# Tuning an antibody Fv against coenzyme PQQ synthesis protein D

The target is coenzyme PQQ synthesis protein D from Eubacteriales: MKLKKEFVLRRLADCNVVLYIGEGAANLNGMTTLNETGRFLWEQLQTEKTVDQLVSALREEYEVDEETAYQHVQAFTNKLKEEGYLE

The starting binder, with its heavy and light chains each numbered sequentially: VH: QVQLVQSGAEVKKPGSSVKVSCKASGGSFNPDNVSWVRQAPGQGLEWMGGILRSLGTINYAQKFQGRVTITADESTSTAYMELSSLRSEDTAVYYCARIGYSDTGPWGFQEFIMDIWGQGTTVTVSS VL: QSALTQPASVSASPGQSITISCTGTSSDVGLLRDVSWYQQHPGKAPKLLIFDVSNRPSGVSHRFSGSKSGNTASLTISGLQAEDEADYYCASLDYGFQWVFGTGTKVTVL

The two are predicted to dock like this:
């Protein structure tokens, strides 16, 4: 799985905000903001990754057990799919 | 159990200004995280503006830009909204609402919500 | 900015289910991402009913549920009761850091 290139992450004050840089950006309803864990996973998905690869990356960066990491990665990536961020 | 208490009803003449206050009761509230929303008689909810601390800025709806001023006094935990150059169309109930957020934890999403509302302040503008 | 579009009114008998739609602006990227729902009884302040599309705050009945598909969010009230007679508004925090409300839906219990 990989993020669509039209969506970019920008730091605005204390927020990590997802922006659309394609045509019609002014017509977006609902702003997506990410905490630092969300920012980390977003950056990993700039290139093609599997769920297993994301879990491995998360566990190298944070102290988290494998079962918890899988649950969080699956929840995050499922929401990205539902919101239309993934290729 | 935080409650937001707003100042009392006001009757104003056209061309004047009104300043509505919003203060926490039963706890504390950060007045730098507040929305102001109005509702004219028989009409829907209309967002006027707010303060969102995570951005360090004050945002106003374009319709009210230049007439509305939103301020906060952290020492008294009180938020204020002032609307100037009043017209009969400004007759409405004015609400304050706390801006809270949901942090869905380590899986990464945040959301801003209006989770606690004041009971409203009726402002009547008549000649 | 344009308001989110809702039906003006919906009515049903006690015990029935109703669904209220909330539609964002039309565009190829006009997905309605995060939505909250507010309930307002006559003469009362609005009350947060649903946040993040489908989450209920503590104290909100499980008869209220939310969902989203594409550019449309939905609020469903199952087992309709007289107390559900109220106005309902969806809202989103849009780009430019602006809250936008839906046009509002009056629910009538017959």
């Amino acid at each position: 799985m990989k993020l669509k290139k039209e969506f970019v992450l920008r730091r605005l004050a204390d927020c990590n905000v997802v922006l659309y840089i394609g045509e019609g950006a002014a017509n977006l309803n609902g702003m997506t903001t990410l905490n630092e864990t969300g920012r980390f996973l977003w950056e990993q998905l700039q290139t093609e990754k599997t769920v297993d690869q994301l879990v491995s990356a998360l566990r190298e960066e944070y102290e988290v057990d494998e079962e918890t990491a899988y649950q969080h990665v699956q929840a995050f990536t499922n929401k990205l799919k539902e919101e239309g961020y993934l290729e | 159990q935080v409650q937001l208490v707003q100042s009392g009803a006001e009757v104003k003449k056209p061309g004047s200004s009104v300043k509505v206050s919003c203060k926490a009761s039963g706890g504390s509230f950060n007045p730098d995280n507040v929305s102001w929303v109005r509702q004219a008689p028989g009409q829907g909810l209309e967002w006027m503006g707010g303060i969102l601390r995570s951005l360090g800025t004050i945002n106003y709806a374009q319709k009210f830009q230049g007439r509305v001023t939103i301020t906060a006094d952290e020492s008294t935990s009180t938020a204020y909204m002032e609307l100037s150059s009043l017209r009969s169309e400004d007759t409405a109930v004015y609400y304050c609402a706390r801006i809270g957020y949901s942090d869905t934890g380590p899986w990464g999403f945040q959301e801003f919500i209006m989770d606690i509302w004041g009971q409203g302040t009726t402002v009547t503008v008549s000649s | 900015q344009s308001a989110l579009t809702q039906p003006a009114s919906v009515s049903a008998s006690p015990g029935q289910s109703i669904t209220i739609s909330c539609t964002g602006t039309s565009s190829d990227v006009g997905l309605l991402r995060d939505v909250s729902w507010y309930q307002q009884h006559p003469g009362k302040a609005p009350k947060l009913l649903i946040f993040d599309v489908s989450n209920r705050p503590s104290g909100v009945s499980h008869r209220f549920s939310g969902s989203k598909s594409g550019n449309t969010a939905s609020l469903t009230i199952s087992g309709l009761q007289a107390e559900d007679e109220a106005d309902y508004y969806c809202a989103s925090l849009d780009y430019g850091f602006q809250w936008v409300f839906g046009t509002g839906t009056k629910v009538t219990v017959l």

All structures and binding effects here are computed, not measured, and may be mistaken.

## 1. Light V29Y and L93Y

Light V29 in CDR-L1 rests against target Y20 and L28. Light L93 in CDR-L3 holds target M31 through packing and a backbone hydrogen bond. Imagine both as tyrosine: how would affinity compare with the start?

It is predicted to be far lower, so the start remains the running best. No reliable pose emerges. The rings may be too bulky, though either swap could be responsible.

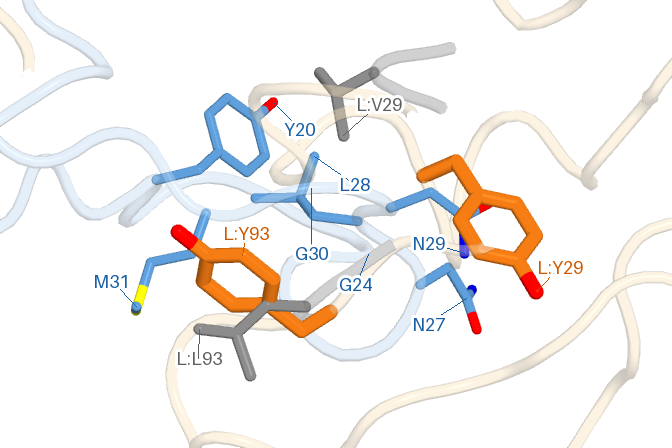
Light V29Y and L93Y are laid onto the earlier pose near target Y20, L28 and M31, with old side chains gray, new ones orange and target residues blue. Each close-up shows one of several predicted models, with close polar atoms joined by dashes; only those that persist from model to model count as bonds in the text.

## 2. Heavy G108F and light L31F

Heavy G108 in CDR-H3 bonds backbone to backbone with target N35, while light L31 grazes target N29, E83 and G84. Would a candidate with phenylalanine at both outcompete the running best?

No, it is expected to lose badly. The binder cannot be placed with confidence, perhaps because a ring does not fit where glycine sits.

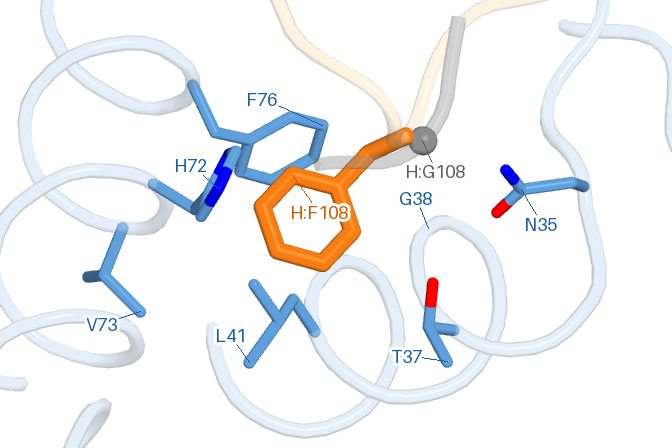
Heavy G108F appears with target N35, G38 and F76.

## 3. Light V29I, Y95F and F97S

Light V29 touches target Y20 and L28. In CDR-L3, light Y95 hydrogen-bonds to the target's V18 backbone, and light F97 covers target L12 and M31. Do these swaps preserve, improve or reduce binding?

Predicted binding is reduced. Light I29 keeps its partners, but light F95 loses the hydrogen bond and light S97 only skims target M31. Bonds to target N29 and N35 also disappear. Lost hydrophobic cover and polar contacts probably share the cost.

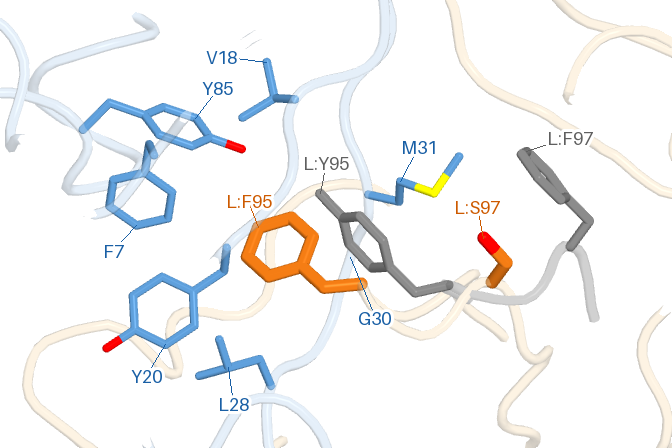
Light Y95F and F97S appear with target V18, L28 and M31.

## 4. Heavy F109K and light R33Y

Heavy F109 nestles among target T32, L34, F76, K79 and L80. Light R33 in CDR-L1 hydrogen-bonds to target N29, E83 and Y85. After these swaps, how does the binder compare with the running best?

It is modelled to bind far worse, with no dependable pose. Placing a charge in a largely hydrophobic pocket and removing arginine's hydrogen-bond donors are both plausible causes.

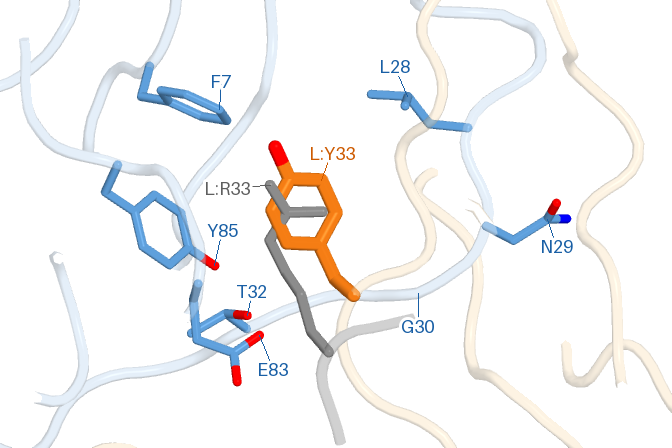
Light R33Y appears with target N29, E83 and Y85.

## 5. Heavy S54K and Q110E, light Y95V

Heavy S54 in CDR-H2 and heavy Q110 in CDR-H3 pair with the backbones of target D14 and T33, respectively. Light Y95 spreads across target V18, L19, L28, G30 and M31. Is this candidate a downgrade?

No, it is a predicted upgrade, and all three swaps enter the running best. Both backbone pairings survive, while heavy K54 adds packing against target D14 and C15, and heavy E110 against target L34. Light V95 touches just target M31. Lysine may suit the acidic target D14, but credit cannot be divided. The gain comes despite light D34 losing its salt bridge to target K79.

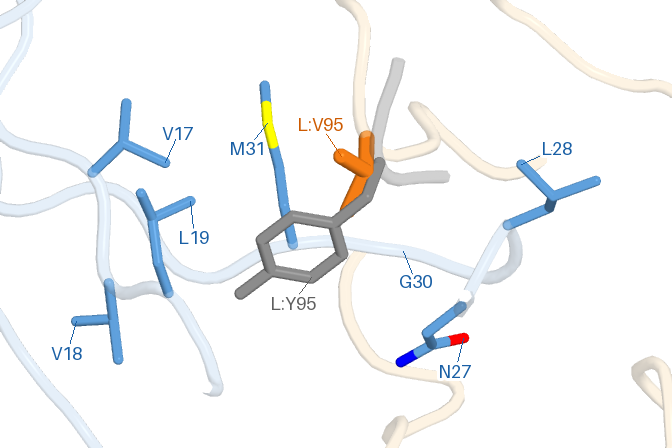
Light Y95V appears with target V18, L19, L28 and M31.

## 6. Heavy K54R and G108Q, light V95Y

Heavy K54 contacts target D14 and C15, heavy G108 pairs with target N35, and light V95 meets target M31. Picture arginine, glutamine and tyrosine in their places. Where would affinity go?

Far down, by prediction. Heavy R54 still holds target D14, and light Y95 lies against target L19 and Y20. Heavy Q108 keeps its backbone bond but presses on target T37, G38 and F76, which may amount to crowding.

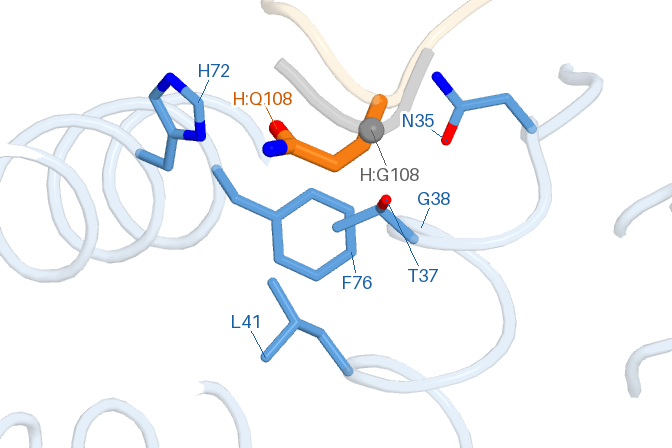
Heavy G108Q appears with target N35, T37, G38 and F76.

## 7. Heavy W107P and light L93F

Heavy W107 leans on H72 and A75 in a target helix, and light L93 holds target M31. Would proline and phenylalanine here beat the running best?

Yes, they are expected to, and both carry forward. Each keeps its predecessor's partners, so the contacts explain little. Proline may stiffen CDR-H3 in a useful shape, and aromatic rings often pack well against methionine.

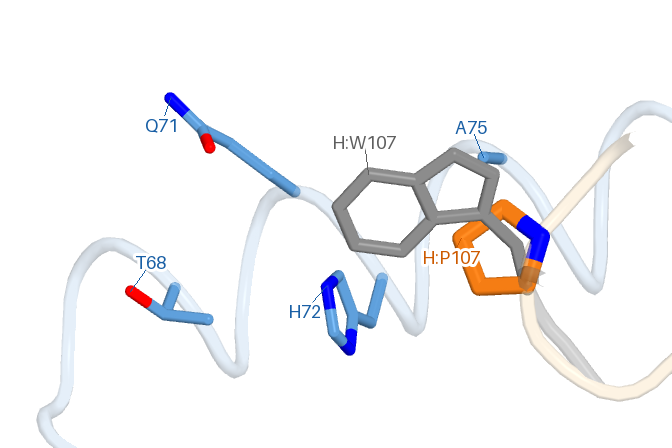
Heavy W107P appears with target H72 and A75.

## 8. Heavy E110D, light F93Y and F97W

Heavy E110 lies along target T33, L34 and N35. Light F93 and F97 share target M31, with the latter also reaching target L12. Does binding survive these conservative swaps?

Computed binding drops sharply. Heavy D110 loses target L34, light Y93 loses its backbone bond, and light W97 loses target L12. Hydrogen bonds to target N29 also break. The fit seems sensitive to small changes in size and polarity.

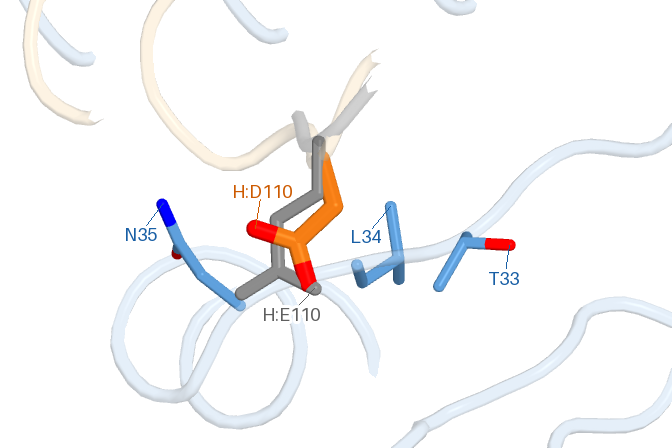
Heavy E110D appears with target T33, L34 and N35.

## 9. Heavy F109I, light D28F and R33S

Heavy F109 fills the pocket by target L34 and F76, and light R33 links target N29, E83 and Y85. Light D28 has no lasting contact. How does this candidate measure up?

It is predicted to bind much worse. Heavy I109 no longer reaches target L34, light S33 makes none of arginine's bonds, and light F28 finds no partner. Neighboring CDR-L1 residues release target N29. Shrinking two well-connected side chains is the likely cause.

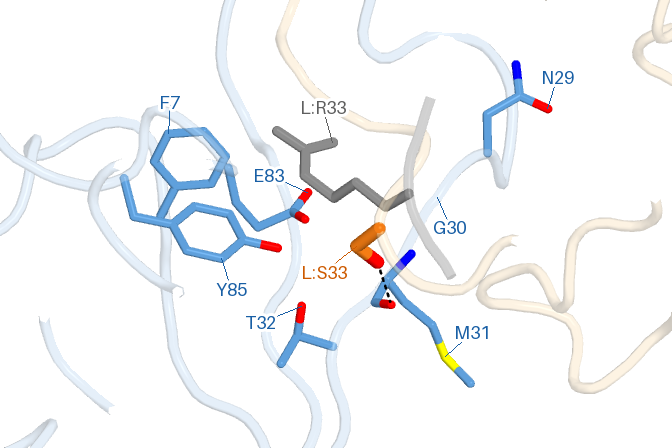
Light R33S appears with target N29, E83 and Y85.

## 10. Heavy N30D and Y101L, light D34H

Heavy N30 in CDR-H1 and heavy Y101 in CDR-H3 make no stable contact, and light D34 in CDR-L1 only brushes target G30 and M31. Should we count these swaps as a step down?

No, predicted binding improves, and all three join the running best. Light H34 settles against target G30 and T32 and hydrogen-bonds to target T32 and E83. Heavy D30 stays unengaged, and heavy L101 grazes target C15 and T33. Trading an acid for a hydrogen-bond donor near target E83 plausibly helps, although that swap is not tested alone.

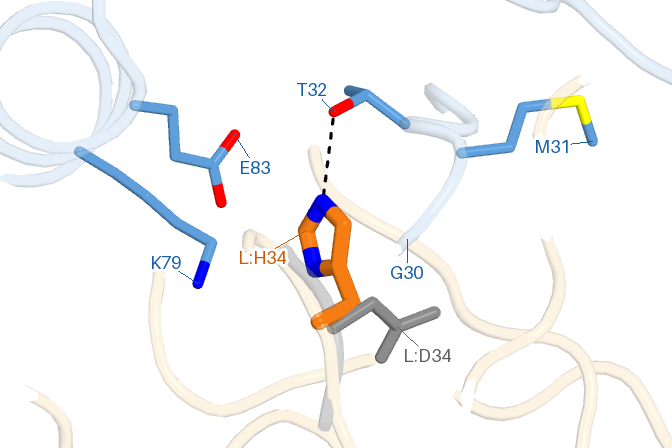
Light D34H appears with target G30, T32 and E83.

## 11. Light R33K and Q98K

Light R33 bonds to target N29, E83 and Y85, while light Q98 has no regular partner. Suppose both become lysine. How would affinity compare?

Modelled affinity is lower. Light K33 keeps only packing against target E83, and light H34 loses its bond to that residue. Light K98 stays unengaged. Lysine retains the charge but probably cannot reproduce the bonding of arginine's broad, flat tip.

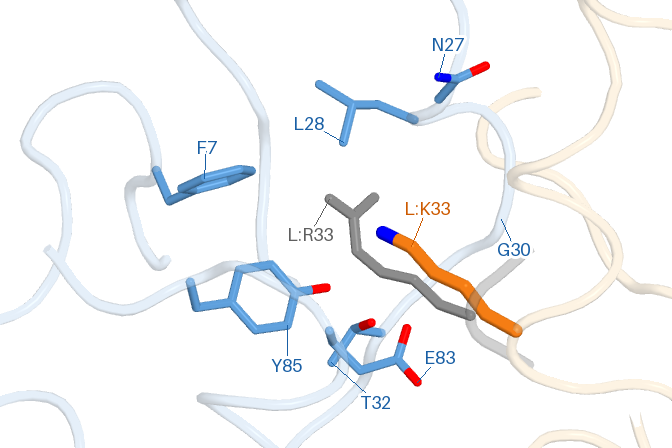
Light R33K appears with target G30, E83 and Y85.

## 12. Light L31N, R33K and G96N

Light L31 skims target N29 and E82 through G84, light R33 holds target N29, E83 and Y85, and light G96 lacks a steady partner. Would this candidate win against the running best?

No, it is predicted to lose. Light K33 keeps most of arginine's contacts this time, but not the hydrogen bond to target Y85. Both asparagines make only glancing contact, and light T25 loses a bond to target N29. A looser CDR-L1 may be the reason.

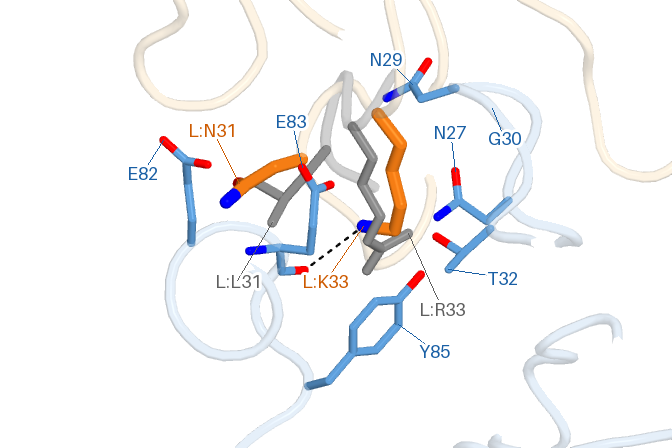
Light R33K and L31N appear with target N29, E83 and Y85.

## 13. Heavy P106V and light R33K

Heavy P106 sits against target A75 and K79, and light R33 ties together target N29, E83 and Y85. With valine and lysine instead, is binding preserved, improved or reduced?

It is predicted to be roughly preserved, and the running best stays. Heavy V106 keeps proline's partners, while light K33 touches only target E83. Light T25 and L32 release target N29, but light V95 picks it up. That may compensate, so lysine need not always bring a net loss.

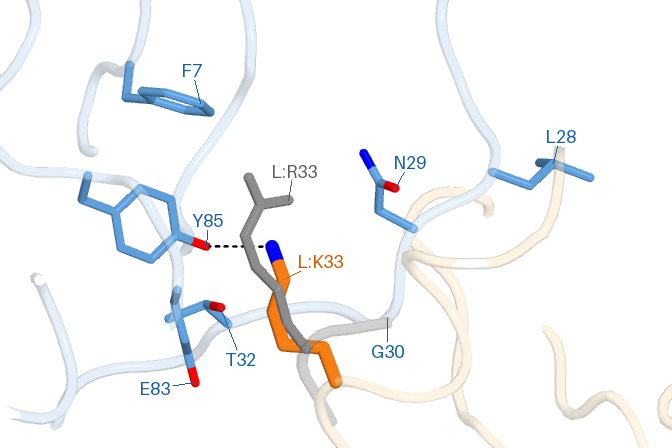
Light R33K appears with target N29, E83 and Y85.

## 14. Light V29S and D52V

Light V29 contacts target Y20. Light D52 in CDR-L2 forms a salt bridge with target K79 but lies near the like-charged target E83. How does binding compare after these swaps?

It is computed to be worse. Light S29 loses contact, light V52 scarcely reaches target K79, and light T25 lets go of target N29. Any relief from charge repulsion seems too small to cover these losses.

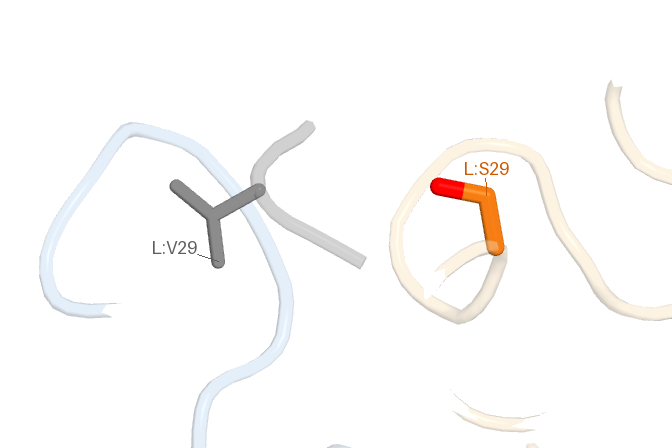
Light V29S is shown with the old binder laid onto the new pose and no target residue near enough to draw.

## 15. Heavy D103Y, light L31P and L32F

Heavy D103 brushes target N35. Light L31 grazes target N29 and E82 through G84, and light L32 rests on target N29. Would changing them be a downgrade?

Yes, a large one in the prediction. The pose shifts, with light F32 meeting target F7, M31, E83 and Y85, while light T25 loses target N29. Heavy Y103 finds no partner. The proline or the new ring may distort CDR-L1, so extra contacts need not mean a better fit.

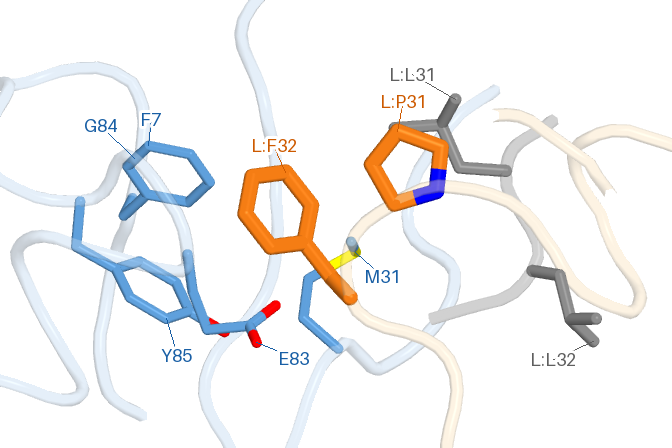
Light L32F and L31P appear near target F7, M31, E83 and Y85, with the old binder laid onto the new pose.

## 16. Heavy L101M and G108L

Heavy L101 lightly touches target C15 and T33, and heavy G108 pairs with target N35. Imagine methionine and leucine there. What happens to affinity?

It is expected to fall steeply. Heavy M101 makes no lasting contact. Heavy L108 keeps the backbone bond and meets target T37, G38, L41 and F76, but the pose moves and heavy F109 loses target L80. The added side chain probably wedges the loop out of position.

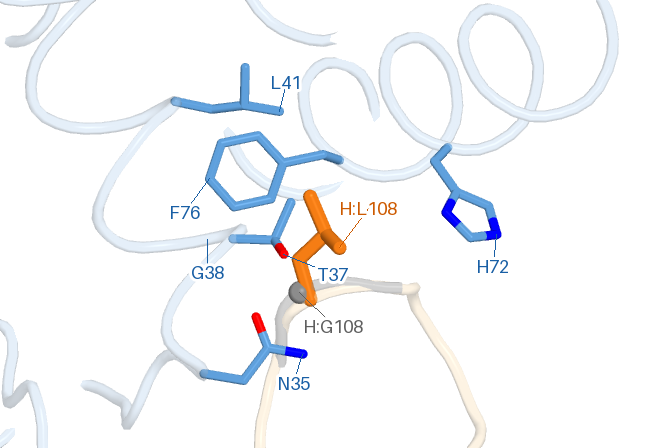
Heavy G108L appears with target T37, G38, L41 and F76.

## 17. Heavy G108L and F112V, light D52Q

Heavy G108 bonds to target N35, heavy F112 covers target C15, and light D52 pairs its charge with target K79. Could this candidate outcompete the running best?

No, it is predicted to lose by a wide margin, and no trustworthy pose emerges. Crowding at heavy position 108 would fit the earlier candidates, though losing the ring and the charge may also matter.

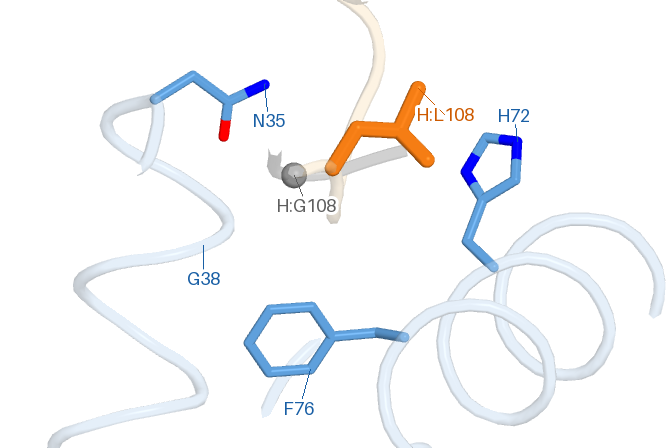
Heavy G108L appears with target N35, G38, H72 and F76.

## What this target wants from a binder

The overall best is candidate 10, predicted to bind far better than the start, with a confidently modelled interface. It carries heavy N30D, S54K, Y101L, W107P and Q110E, plus light D34H, L93F and Y95V.

Its sequence is: VH: QVQLVQSGAEVKKPGSSVKVSCKASGGSFDPDNVSWVRQAPGQGLEWMGGILRKLGTINYAQKFQGRVTITADESTSTAYMELSSLRSEDTAVYYCARIGLSDTGPPGFEEFIMDIWGQGTTVTVSS VL: QSALTQPASVSASPGQSITISCTGTSSDVGLLRHVSWYQQHPGKAPKLLIFDVSNRPSGVSHRFSGSKSGNTASLTISGLQAEDEADYYCASFDVGFQWVFGTGTKVTVL

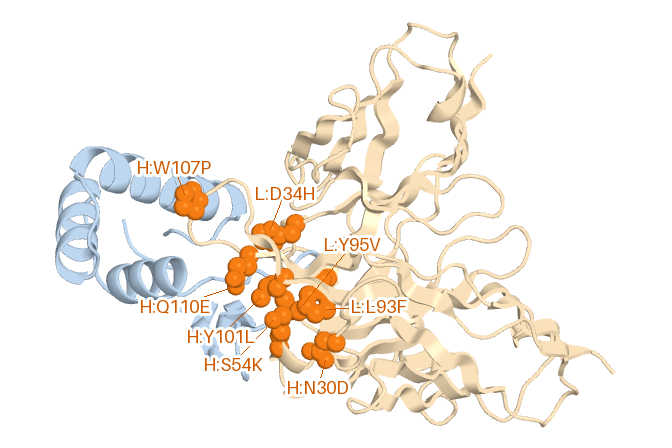
The whole final complex shows the target in pale blue, the binder in pale orange and the side chains that differ from the start as orange spheres.

Every candidate combines swaps, so preferences at single positions are inferences. In the heavy chain, the predictions favor a CDR-H3 lying close to the target, with G108 and E110 pairing with the backbones of target N35 and T33. They favor a large hydrophobic ring at heavy 109 for the pocket of target L34, F76 and L80. Proline suffices at heavy 107, and lysine at heavy 54 suits target D14.

In the light chain, they favor R33 and H34 as hydrogen-bond donors near target E83, and an acid at light 52 for target K79. Nonpolar light F93, V95 and F97 surround target M31, light V29 covers target Y20, and light T25, L32 and D94 help hold target N29.

The predictions most consistently disfavor candidates with a bulky side chain at heavy 108. They also argue against replacing heavy F109, putting tyrosine at light 93, or loosening the hold on target N29. Candidates that replace light R33, even with lysine, at best break even.